# Editing an antibody Fv against a Roseburia PTS sugar transporter

The target is a PTS sugar transporter from Roseburia, possibly a single domain of it.

Target sequence: MKQIEVLIDAPEKAKKLCHILSGHKGAFDLAKGRYIVDGKSIIGVCTMDLSNPLTLTIHEEDDTVLEEIREFVVKAR

Starting Fv, with VH and VL each numbered sequentially: VH: QITLKESGPTLVKPTQTLTLTCTVSGFKLKYAAVNWIRQPPGKALEWLGVIHAPGVKFYNAAFMSRLTITKDNSKNQVVLTMNNMDPVDTATYYCAREDIVSDISGLDYWGQGTLVTVSS VL: DIQMTQSPSSLSASVGDRVTITCKASQDIDDDLAWYQQKPGKAPKLLIYDASNRYTGVPDRFSGSGYGTDFTFTISSLQPEDIATYFCQQDDSNPWTFGQGTKLEIK

However plausible, the structures and binding effects here are computed predictions, not measurements.

## Round 1

Does VH Ala53Ser/Ile100Val make the binder stick better? No, it is predicted to bind worse, so the starting design remains the incumbent, our best so far.

VH Ala53 in CDR-H2 touches target Glu71, while VH Ile100 in CDR-H3 lies against target Val73, Val74 and Lys75. One edit adds a hydroxyl and the other trims a hydrophobic side chain. The variant cannot be placed reliably on the target, and we cannot blame either edit alone.

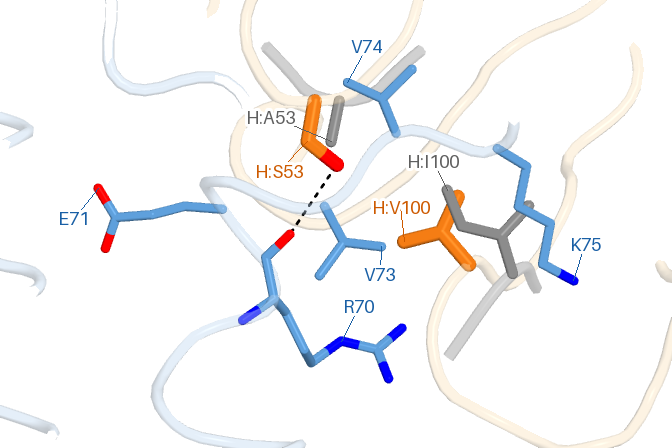
VH Ala53Ser/Ile100Val near target Arg70, Glu71 and Val73 to Lys75, with old side chains gray, new ones orange and target residues blue. Throughout, dashed lines are the polar contacts of just the one model drawn; the text follows the consensus of the predictions, so the two can differ.

## Round 2

Does VH Ala53Phe favor binding or disfavor it? The prediction disfavors it, and we keep alanine.

Alanine's methyl group rests against Glu71 on a target helix. A phenyl ring may be too bulky there, though without a dependable structure for the variant this is only an inference.

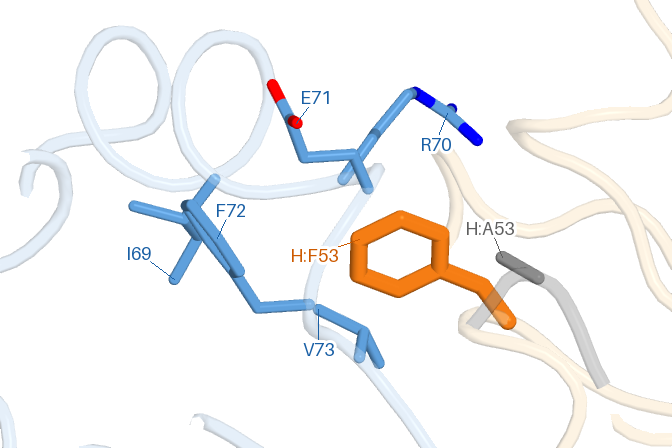
VH Ala53Phe laid onto the incumbent's pose, beside target Ile69 to Val73.

## Round 3

Suppose VL Asn94Ser were present: would this be a poorer binder? Yes, it is predicted to be poorer, and the incumbent stands.

VL Asn94 in CDR-L3 meets Arg77, the last residue of the target sequence. Serine's contacts are uncertain, but its shorter side chain may reach the arginine less well.

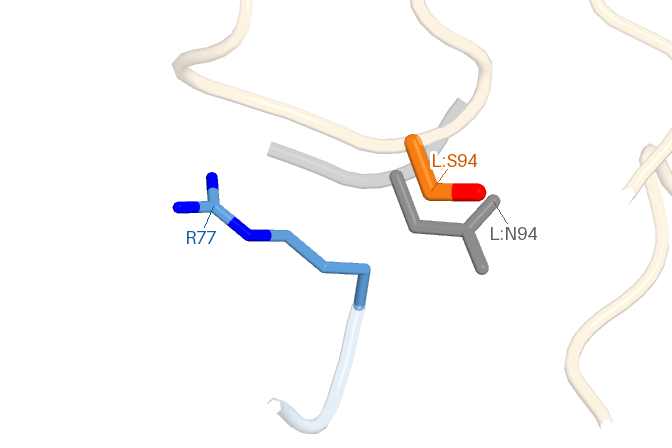
VL Asn94Ser beside target Arg77.

## Round 4

What is the net effect of VH Phe58Tyr? A gain in predicted binding, which makes this variant the incumbent.

In CDR-H2, phenylalanine lies along target Lys75, Ala76 and Arg77. Tyrosine stays against Ala76 and Arg77 but loses Lys75. Its hydroxyl may suit this polar end of the target, yet no new hydrogen bond appears, so the contacts do not explain the gain.

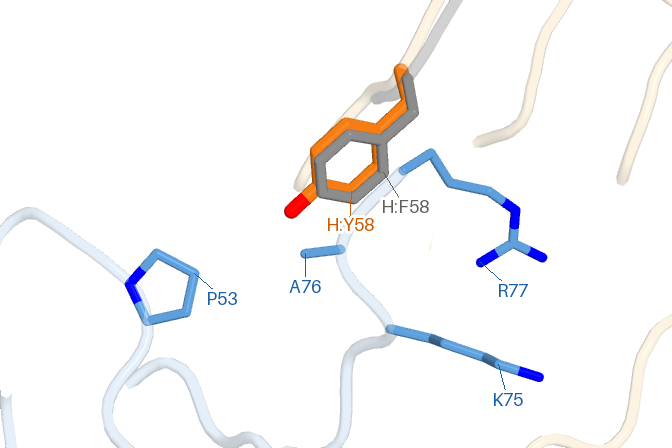
VH Phe58Tyr with target Pro53, Lys75, Ala76 and Arg77.

## Round 5

Would you expect VH Pro54Ile to tighten binding? It makes predicted binding far worse, so proline stays.

VH Pro54 in CDR-H2 nestles against a hydrophobic patch formed by target Leu7, Phe72, Val73 and Val74. Isoleucine is hydrophobic too, but gives no trustworthy complex. Proline's compact ring, or the restraint it places on the loop backbone, may be what matters.

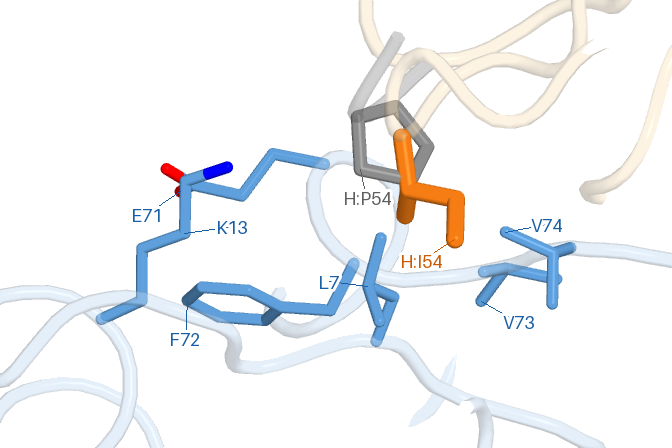
VH Pro54Ile overlaid on the incumbent's pose, near target Leu7, Lys13 and Glu71 to Val74.

## Round 6

Does VH His52Trp help binding or hinder it? It greatly hinders computed binding, and we discard it.

VH His52 in CDR-H2 touches target Val74 and Lys75 and hydrogen-bonds to the Lys75 backbone. Such a bond demands close control of distance and angle, which the larger indole probably cannot match. Where tryptophan would sit remains unresolved.

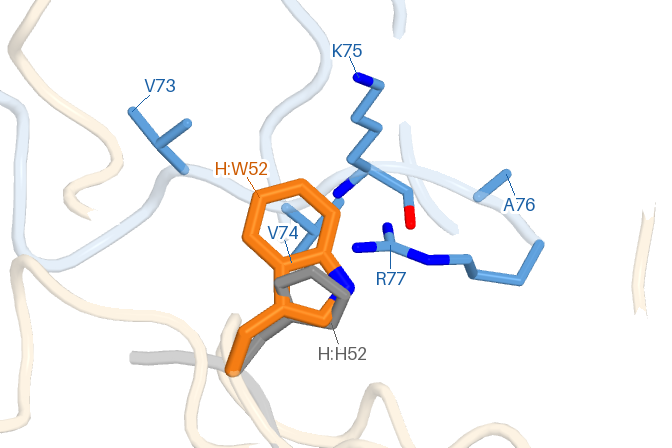
VH His52Trp superimposed on the incumbent's pose, alongside target Val73 to Arg77.

## Round 7

Suppose we make VH Ile100Gln: does the binder get weaker? Yes, according to the prediction, so the incumbent is unchanged.

Isoleucine offers a nonpolar surface to target Val73, Val74 and Lys75. The variant has no reliable placement, but glutamine's amide would plausibly give up water beside those valines without finding a hydrogen-bond partner.

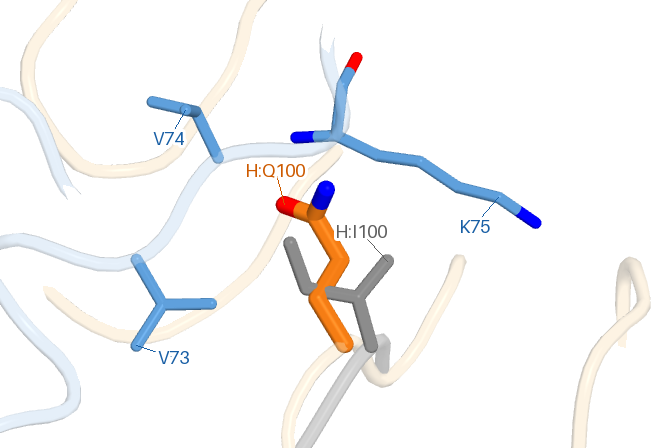
VH Ile100Gln with target Val73, Val74 and Lys75.

## Round 8

What does VH Pro54Asn do to binding overall? It brings a large predicted loss and is not carried forward.

Asparagine frees the backbone and puts a polar group where proline meets target Leu7, Phe72 and the neighboring valines. Either change could be costly, and the modelled complex is too uncertain to separate them.

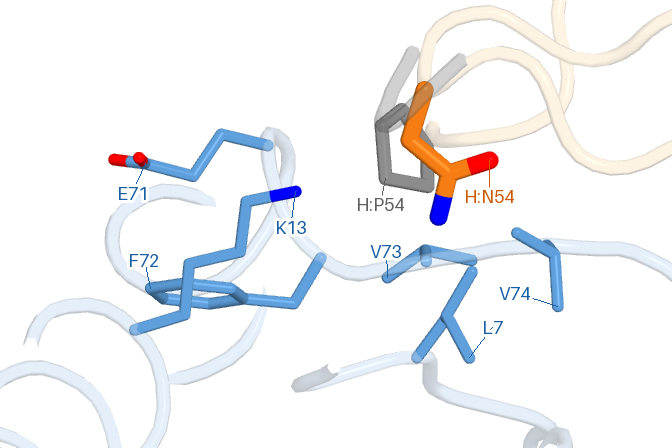
VH Pro54Asn near target Leu7, Lys13 and Glu71 to Val74.

## Round 9

Does VH Pro54Val give the binder a better grip? No, modelled binding is far worse, and we retain proline.

Valine is nonpolar and close to proline in size, yet no convincing fit against the target's Leu7 and Phe72 patch emerges. This suggests that the ring's shape or rigidity matters beyond size and hydrophobicity.

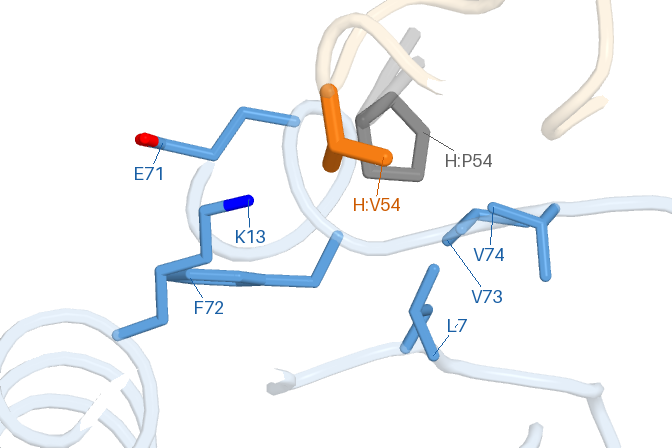
VH Pro54Val with target Leu7, Lys13 and Glu71 to Val74.

## Round 10

Is VH Pro54His favorable or unfavorable? Strongly unfavorable for predicted binding, so the incumbent holds.

Histidine has a ring, but a flat, polar one that does not tie back to the backbone. Its contacts cannot be assigned, and it seems a poor substitute for proline against the target's hydrophobic patch.

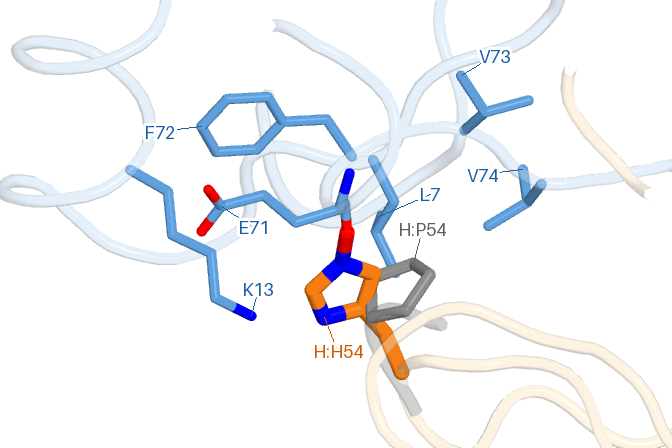
VH Pro54His beside target Leu7, Lys13 and Glu71 to Val74.

## Round 11

Imagine VH Tyr58Asn in place: would binding suffer? Yes, it is predicted to suffer badly, and tyrosine stays.

Tyrosine spreads a broad face against target Ala76 and Arg77, as phenylalanine does. Asparagine yields no clear binding geometry, and probably lacks the surface to support this end of the target.

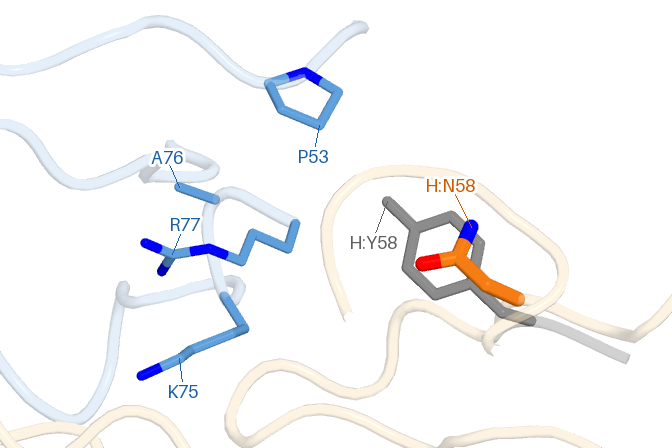
VH Tyr58Asn near target Pro53, Lys75, Ala76 and Arg77.

## Round 12

What is the net effect of giving the incumbent VH Ala32Tyr? A large gain in predicted binding, and we have a new incumbent.

VH Ala32 in CDR-H1 makes no consistent contact with the target, whereas tyrosine reaches Arg70 on a target helix. Aromatic rings pair well with arginine's long chain and flat, charged tip, so this added contact likely accounts for the gain.

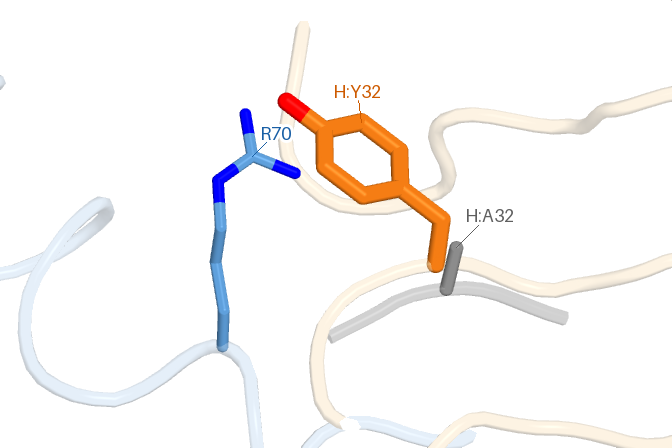
VH Ala32Tyr beside target Arg70.

## Round 13

Does VH Lys30Arg make the binder hold on more tightly? No, predicted binding stays roughly where it is, and we keep lysine.

At this CDR-H1 position, either residue touches target Glu71 and forms a salt bridge with it, while sitting near the like charge of target Lys16. The edit appears to preserve both the attraction and the repulsion.

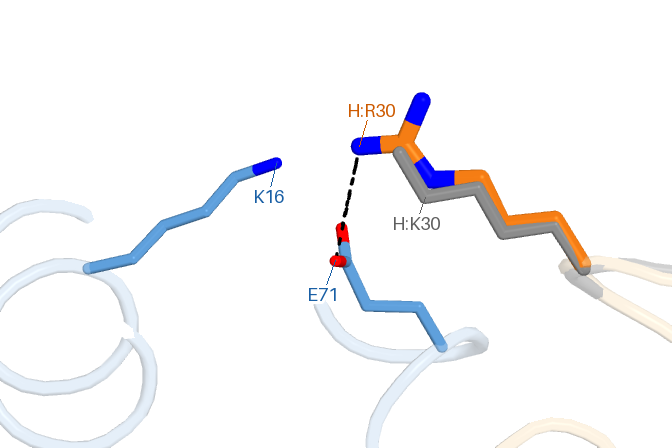
VH Lys30Arg with target Lys16 and Glu71.

## Round 14

Does VH Ile100Leu work for binding or against it? For it, in the prediction, and leucine joins the incumbent.

Both isomers lie against target Val73, Val74 and Lys75, so the contacts alone offer no explanation. Leucine branches farther from the backbone and may settle more comfortably on the same surface.

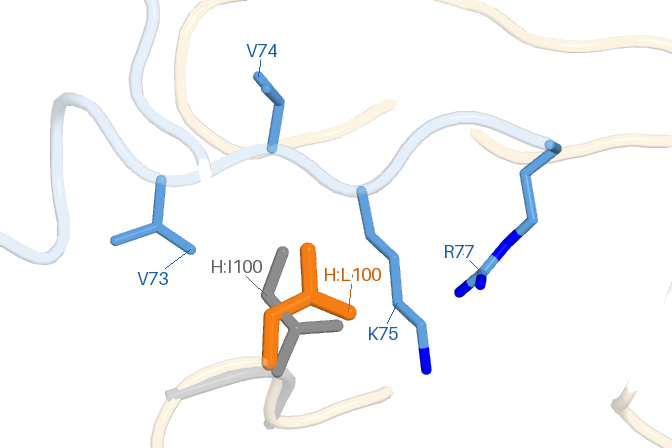
VH Ile100Leu near target Val73, Val74, Lys75 and Arg77.

## Round 15

Suppose the incumbent carried VH Tyr58Thr/Leu100Phe: would it be a poorer binder? Yes, a far poorer one by prediction, so neither edit is kept.

VH Tyr58 now touches target Lys75, Ala76 and Arg77, but threonine makes no lasting contact. VH Phe100 keeps leucine's contacts with target Val73 and Lys75 while losing Val74. Elsewhere, the salt bridge from VH Glu98 to target Arg77 disappears, although VH Pro54 and Val56 gain contact with target Leu7. Harm from losing the tyrosine ring would agree with round 11, but this pair does not isolate it.

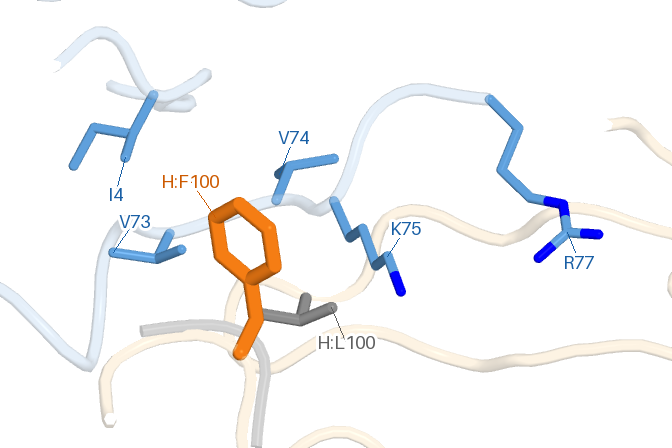
VH Leu100Phe with target Ile4, Val73, Val74, Lys75 and Arg77.

## Round 16

Where does VH Val56Leu/VL Asn94Asp leave binding on balance? With a predicted gain, so both edits enter the incumbent.

In CDR-H2, VH Leu56 touches target Val74, as valine does. VL Asp94 keeps asparagine's contact with target Arg77 and adds a salt bridge, supplying a negative charge in nearly the same shape.

The surroundings shift too. Target Arg77 gains contact with framework VH Trp47 and a backbone hydrogen bond with VH Tyr58, but loses its salt bridge to VH Glu98. VH Pro54 trades target Val73 for Leu7, and VH Tyr58 lets go of target Lys75. The new salt bridge may contribute, but neither edit can take sole credit.

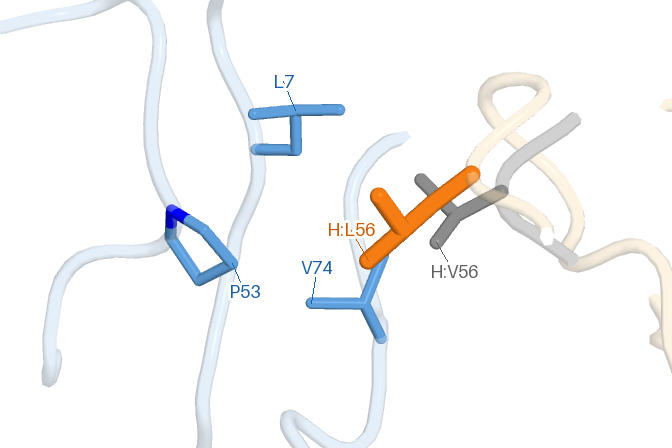
VH Val56Leu beside target Leu7, Pro53 and Val74.

## What does this target want?

The best design overall comes from round 16 and is predicted to bind far better than the start. It carries VH Ala32Tyr/Val56Leu/Phe58Tyr/Ile100Leu and VL Asn94Asp.

Final Fv: VH: QITLKESGPTLVKPTQTLTLTCTVSGFKLKYYAVNWIRQPPGKALEWLGVIHAPGLKYYNAAFMSRLTITKDNSKNQVVLTMNNMDPVDTATYYCAREDLVSDISGLDYWGQGTLVTVSS VL: DIQMTQSPSSLSASVGDRVTITCKASQDIDDDLAWYQQKPGKAPKLLIYDASNRYTGVPDRFSGSGYGTDFTFTISSLQPEDIATYFCQQDDSDPWTFGQGTKLEIK

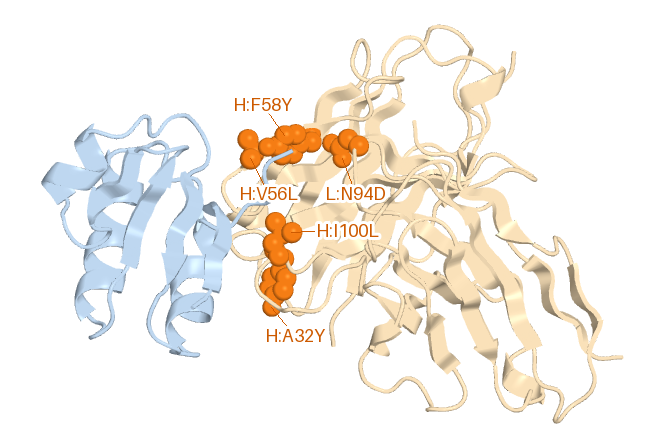
The whole final complex, with the target pale blue, the binder pale orange and side chains that differ from the start as orange spheres.

The predictions favor a close, largely nonpolar fit around target Phe72 to Lys75: proline at VH 54, leucine at VH 100, and histidine at VH 52 for its bond to the target backbone. At the target's Arg70 and Glu71, they favor tyrosine at VH 32 and a small alanine at VH 53, with either lysine or arginine at VH 30. Around target Arg77, they favor an aromatic ring at VH 58, preferably tyrosine. Aspartate at VL 94 and leucine at VH 56 are supported only as a pair. Salt bridges from VH Asp99 to target Arg70 and from VH Asp103 to target Lys2 also feature in the modelled interface, though no edit tests them.

The predictions argue against replacing VH Pro54, putting bulkier rings at VH 52 or 53, removing the ring at VH 58, placing a polar amide at VH 100, or shortening VL 94 to serine.